# A nanobody against a MarR-family regulator

A tyrosine on one of the target's helices offers a binder both an aromatic ring to lie against and a backbone to hydrogen-bond with. It belongs to a mostly helical site on a MarR-family DNA-binding transcriptional regulator from Propionispira, and our sequence may represent one domain of that protein.

Target: MHQLYQTTRAISKNLNYLLGEYGIFSSEWTILKMIKEKGNMSQVALSSYLNIEPAAISKSLVKLEKKGFIERKVGTDKREKNIYLTAIALEQYPDLIQIVAKHREQTLAALSQSQQQELIALLKTMYANTLAK

Starting nanobody: QVQLQESGGGLVQPGGSLRLSCAASGRTSNIAAMSWFRQAPGKEREFVATALVSSSSTFYADSVQGRFTVSRDNAKNTVYLQMNSLKPEDTAVYYCAILIELNPYNLKLYWGQGTQVTVSS

Predicted complex (target, then binder):
């Protein structure tokens, strides 16, 4: 268990360092990627899809908005605001995805495809056990 | 949205065998794993066995390794637990659980109602 926590923390810390040139944390990158891939979404939809508490999503969205990466606009439901990527975010997105792809490649270096598949299987088993409690 | 129906429990003598079944119905797309857990009286629920869908891998608790076999029938969304060489210590309510990937970021575990297995002479 200790090694898993250390590995996860190290992966996140390294990605945050690489994204730091663009002023973005790894958790914020996940939101940008989601909006880019699935289109504009409400805060509620993001929280539900990513399985993250509403307060944590709201905090990340406030930071992204202040950095100029997202805008909030009232959608078809006036009680909800949809989240859109700004022109600045869209312009920088190709560089961000390349940084993330390289980070993933370096993190998984020396692991074969079969080892990566086995790791996924082991992690899903652990995840199911955790949900069983 | 997802319902699990266990069957096959009962009373058996030490050294005997039972085969448990669990059929999943409802929204069963993207099942990631089908698992068995058990809970003896006065004890916490414990892991027994799991069958992963994508890799065909199976995993067992040490206490049942070599005696129990988990298998699946994909066409019926059904998981089985073949229990051989049963011991009194295997007496418990056995629960079926399935892990469904709702999306890449959200997996949810669904539970059956449980089936009683009693091993006594």

All structures and binding effects here are computed and would need testing at the bench. Numbering is sequential along each chain, with no antibody scheme applied.

Initially, the nanobody's CDR3 covers the region around target Y49 and reaches across to target residues 124 to 132. CDR2 meets target A121 and L122, while the framework meets target A132 and K133. Each mutant is one edit of the running best, which begins as the starting design.

## S57->H

Binder S57, in CDR2, only grazes target E118. With histidine there, predicted binding is essentially unchanged. The ring brushes target E118 and A121, probably too lightly to matter, and the edit is dropped.

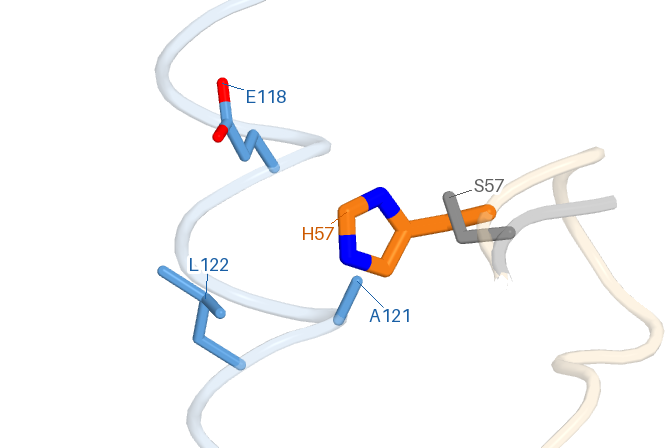
S57->H beside target E118, A121 and L122, with the old side chain gray, the new one orange and target residues blue. In every panel, a dashed line is a polar contact in that particular model; the description keeps to bonds found in a majority of the models.

## N103->G

Binder N103, in CDR3, rests against target Y49 and hydrogen-bonds to its backbone. Glycine is predicted to weaken binding greatly. The mutant has no reliable pose to inspect, but it lacks the amide side chain and may also have a floppier loop.

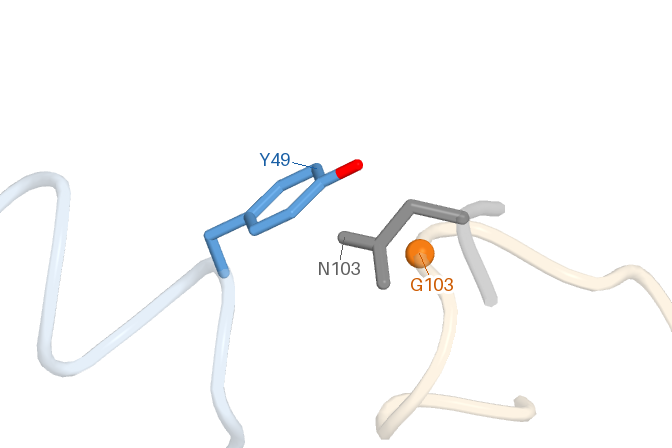
N103->G with target Y49.

## S57->R

This edit puts arginine in place of the binder serine that skims target E118. The modelled interaction stays about level. R57 lies against E118 and forms a salt bridge with it, but water competes for exposed charges, which may cancel the benefit. Serine stays.

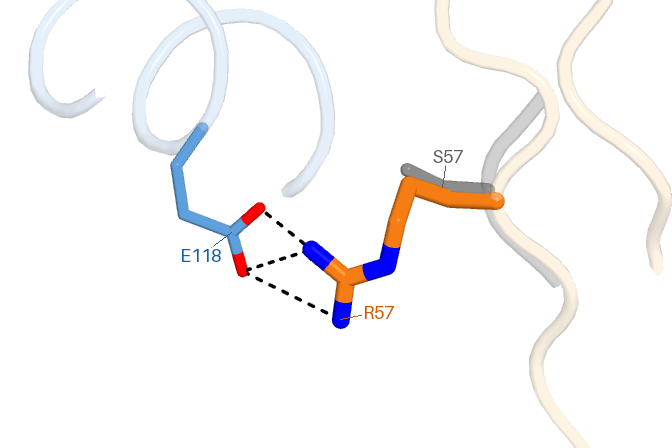
S57->R with target E118.

## L109->Y

In CDR3, binder L109 sits against target L131 and A132. The tyrosine mutant is inferior by the score. Its placement is uncertain, so we can only suspect that a rigid ring with a hydroxyl suits this nonpolar patch poorly.

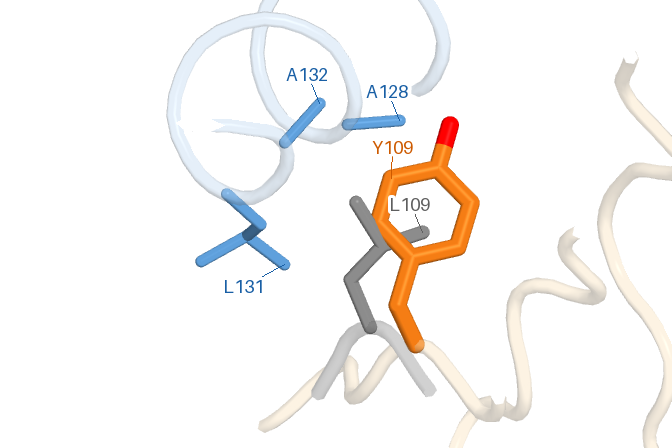
L109->Y near target A128, L131 and A132.

## L109->R

Arginine now replaces the same binder leucine, the partner of target L131 and A132. The modelled interaction gets weaker. No dependable pose emerges, though bringing a charge onto a hydrophobic surface is plausibly costly.

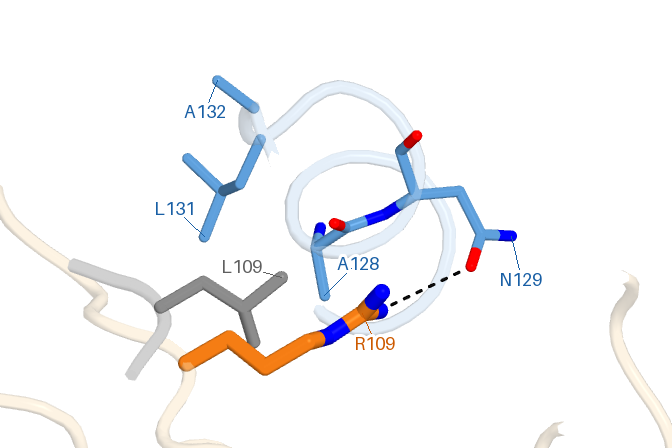
L109->R near target A128, N129, L131 and A132.

## L99->F

Binder L99, also in CDR3, contacts target A128. Phenylalanine is predicted to weaken binding. The ring may be hard to accommodate in this design, but the complex is too uncertain to show why.

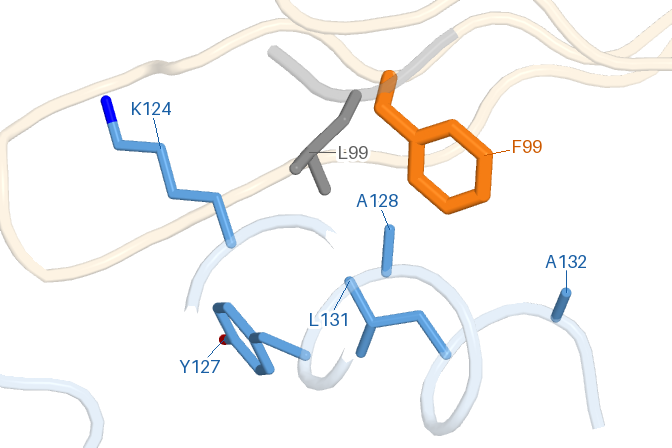
L99->F amid target K124, Y127, A128, L131 and A132.

## L107->V

The CDR3 residue L107 leans on target Y127. Shortening it to valine gives a mutant that is inferior by the score and cannot be placed with confidence. Valine may fail to meet the ring as leucine does.

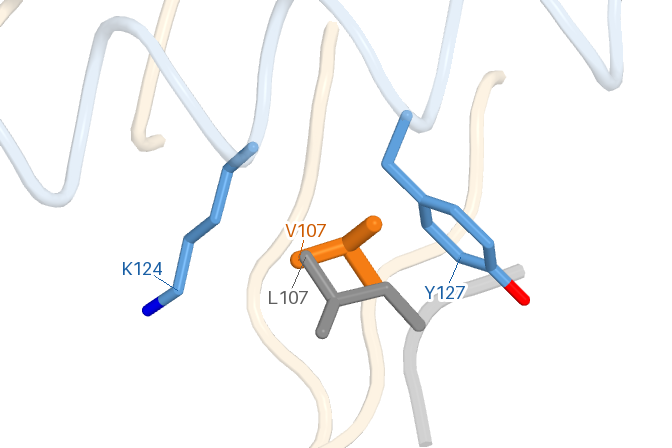
L107->V with target K124 and Y127.

## F59->K

Binder F59, in CDR2, makes a hydrophobic contact with target L122. Lysine leaves predicted binding much as it was. K59 gives up that contact and forms a salt bridge with target E118, apparently an even trade. The running best keeps phenylalanine.

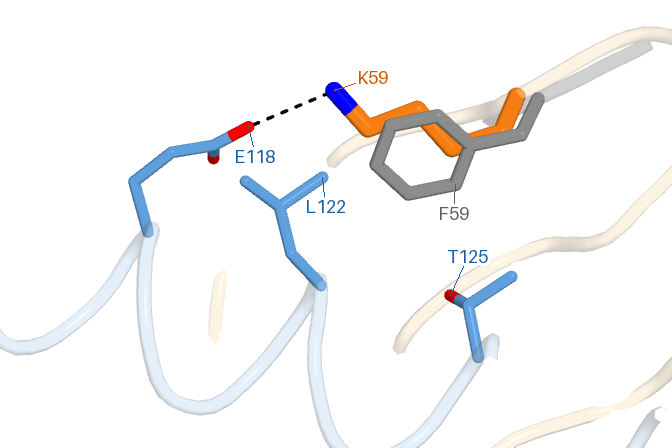
F59->K near target E118, L122 and T125.

## P104->K

Binder P104, in CDR3, has only a glancing contact with target Y49. With lysine, the modelled interaction gets weaker, and no trustworthy pose results. Proline restricts the backbone, so it may help by holding its neighbours N103 and Y105 in position.

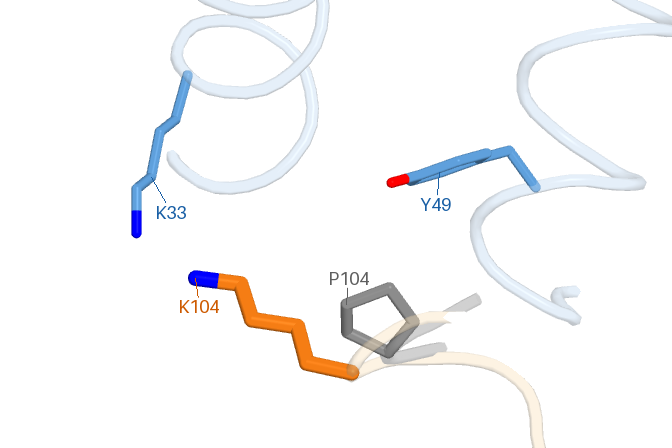
P104->K with target K33 and Y49.

## L109->F

Here phenylalanine replaces the binder leucine lying on target L131 and A132. The mutant is far inferior by the score. Its pose is unresolved, but since this ring has no hydroxyl, polarity alone seems unlikely to explain the losses at this position.

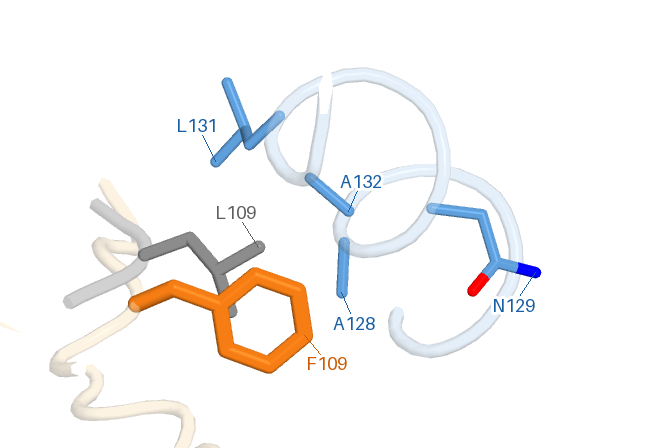
L109->F near target A128, N129, L131 and A132.

## A33->L

Binder A33, in CDR1, makes no consistent contact with the target. Leucine is predicted to strengthen binding. L33 reaches target K124, T125 and A128, probably filling space that alanine leaves empty. Even lysine and threonine offer nonpolar carbons for such packing. This mutant becomes the running best, and later mutants carry L33.

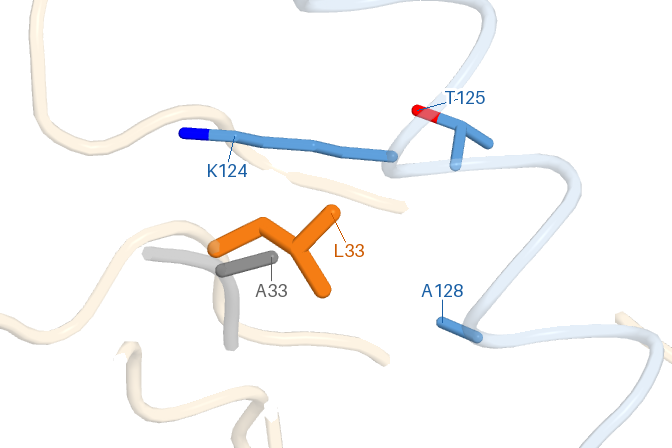
A33->L with target K124, T125 and A128.

## N103->F

Phenylalanine takes the place of the binder asparagine that touches target Y49 and bonds to its backbone. The modelled interaction gets much weaker, with no reliable pose. Neither glycine nor phenylalanine can supply a side-chain hydrogen bond, which suggests that this bond matters.

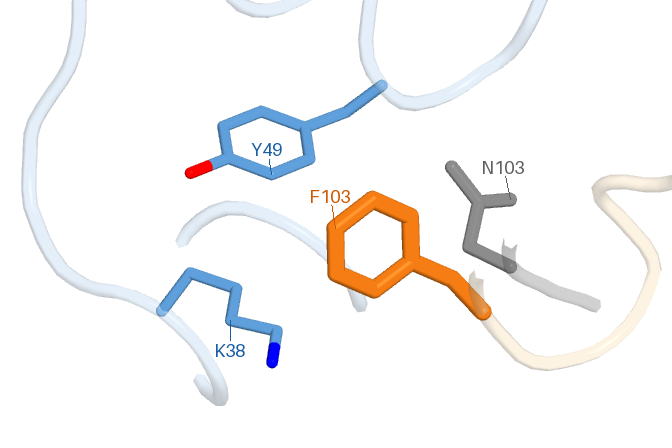
N103->F with target K38 and Y49.

## L99->F with L33 present

In the running best, binder L99 now contacts target K124. This time, the phenylalanine mutant is about equal by the score. F99 meets target A128 and L131 instead. Binder F59 gains target A121 and T125, and binder Y105 gains a backbone hydrogen bond to target Y127 but loses T30. Binder L107 loses target K124.

These changes seem to cancel, and leucine stays. Compared with the earlier L99->F, the result shows that an edit's effect can depend on the rest of the design.

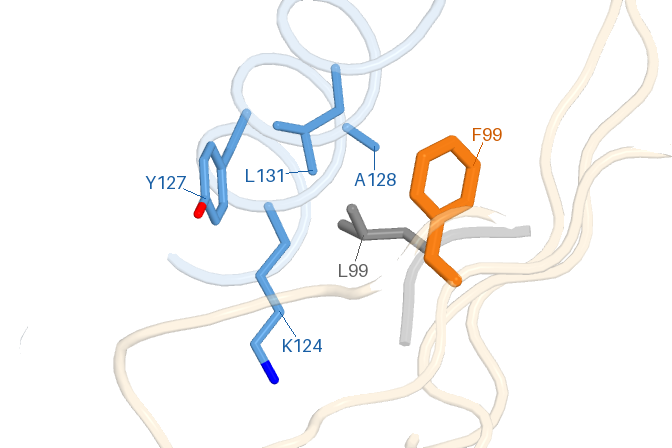
L99->F with target K124, Y127, A128 and L131.

## L109->A

Alanine trims back the binder side chain that covers target L131 and A132. The edit is predicted to weaken binding sharply. A109 still touches L131 but loses A132, so a methyl group is probably too small to cover the patch.

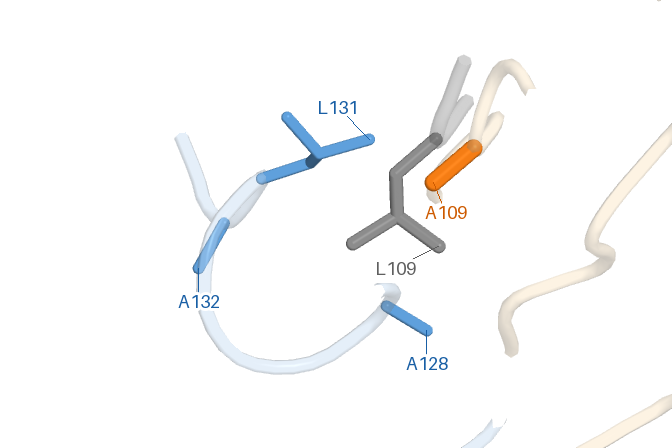
L109->A near target A128, L131 and A132.

## L107->I

Binder L107, now touching target K124 as well as Y127, becomes its isomer isoleucine. The mutant is inferior by the score. I107 keeps its contact with Y127 and adds a backbone hydrogen bond to it, but loses K124. Both isoleucine and valine branch next to the backbone, a shape that may fit here less well than leucine's.

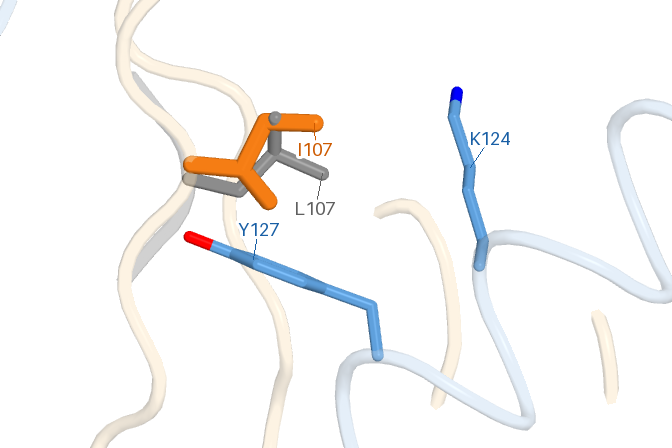
L107->I with target K124 and Y127.

## L52->A

Binder L52, in CDR2, initially rested on target A121, but in the running best it only brushes A121 and T125. With alanine, the modelled interaction gets stronger. A52 itself merely grazes A121. Elsewhere, binder F59 gains contact with target A121, and binder N106 gains a hydrogen bond to the backbone of target Y49.

Removing underused bulk may let the surfaces settle together. The running best now carries both L33 and A52.

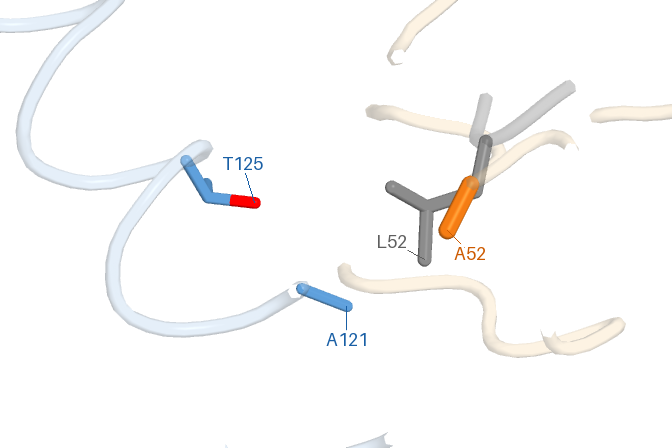
L52->A with target A121 and T125.

## L109->F with L33 and A52 present

Binder L109 now spans target A128, L131 and A132. Phenylalanine is predicted to weaken binding. F109 touches the same residues, so the contacts do not explain the loss. Leucine's shape may simply fit better.

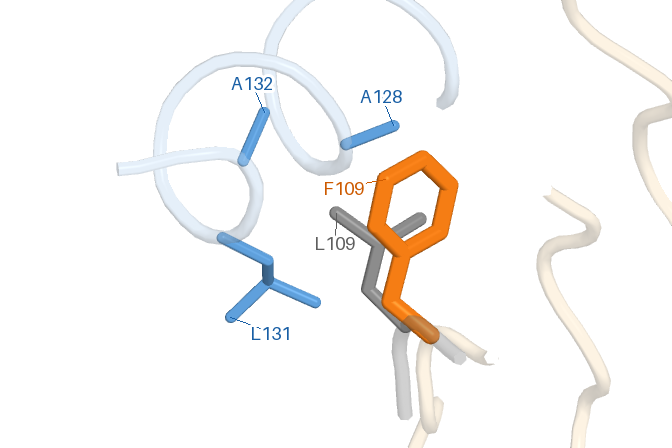
L109->F with target A128, L131 and A132.

## S55->R

Binder S55, in CDR2, lightly touches target Q117 and A121. The arginine mutant is inferior by the score. R55 hydrogen-bonds to target S114 and lies against Q117, but binder N106 loses its bond to the backbone of target Y49. The new contacts may come at the cost of shifting the nanobody.

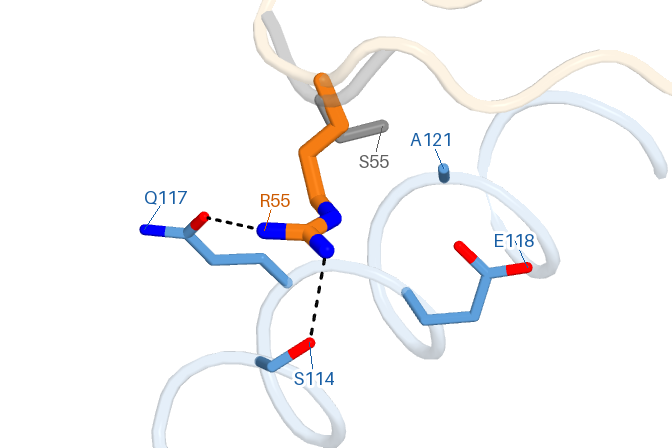
S55->R near target S114, Q117, E118 and A121.

## The resulting design

The best design overall combines A33->L and L52->A. It is far superior to the start by the score, although its predicted interface is only moderately confident.

Final nanobody: QVQLQESGGGLVQPGGSLRLSCAASGRTSNIALMSWFRQAPGKEREFVATAAVSSSSTFYADSVQGRFTVSRDNAKNTVYLQMNSLKPEDTAVYYCAILIELNPYNLKLYWGQGTQVTVSS

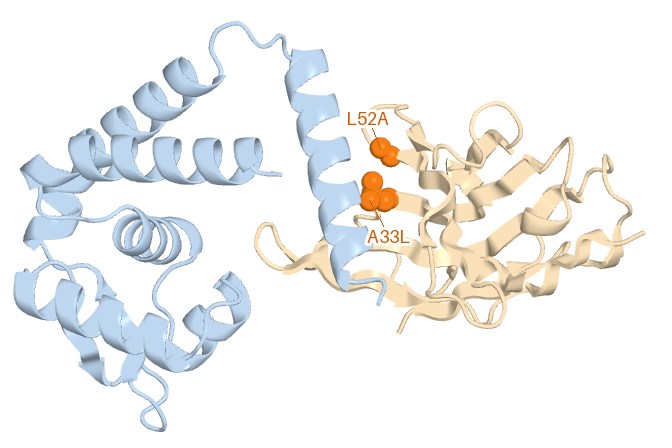
The whole final complex, with the target pale blue, the binder pale orange and the changed side chains as orange spheres.

## What this target wants

Around target Y49, the predictions favor asparagine at binder 103 to bond with the backbone and proline at 104, probably to shape the loop. Along target K124 to A132, they favor leucines at binder 33, 99, 107 and 109. Position 109 appears especially selective, since smaller, aromatic and charged replacements all fare worse. At binder 52, with L33 present, they favor a small side chain.

Other modelled contacts remain untested by edits. Binder Y105 lies against target T30, M34, Y49 and L50, and binder N106 bonds to the backbones of target S48 and Y49. Binder E101 and E44 form salt bridges with target K124 and K133, respectively. Binder F47 and T50 meet target T125, while binder F37 and W111 cover target A132.

The predictions argue against early-branching side chains at binder 107, arginine at 55 and phenylalanine at 99, which at best breaks even. Salt bridges to target E118 from binder 57 or 59 bring no computed gain. What they favor overall is well-fitted aliphatic packing along the target's last helix, with the hydrogen bonds around target Y49 preserved.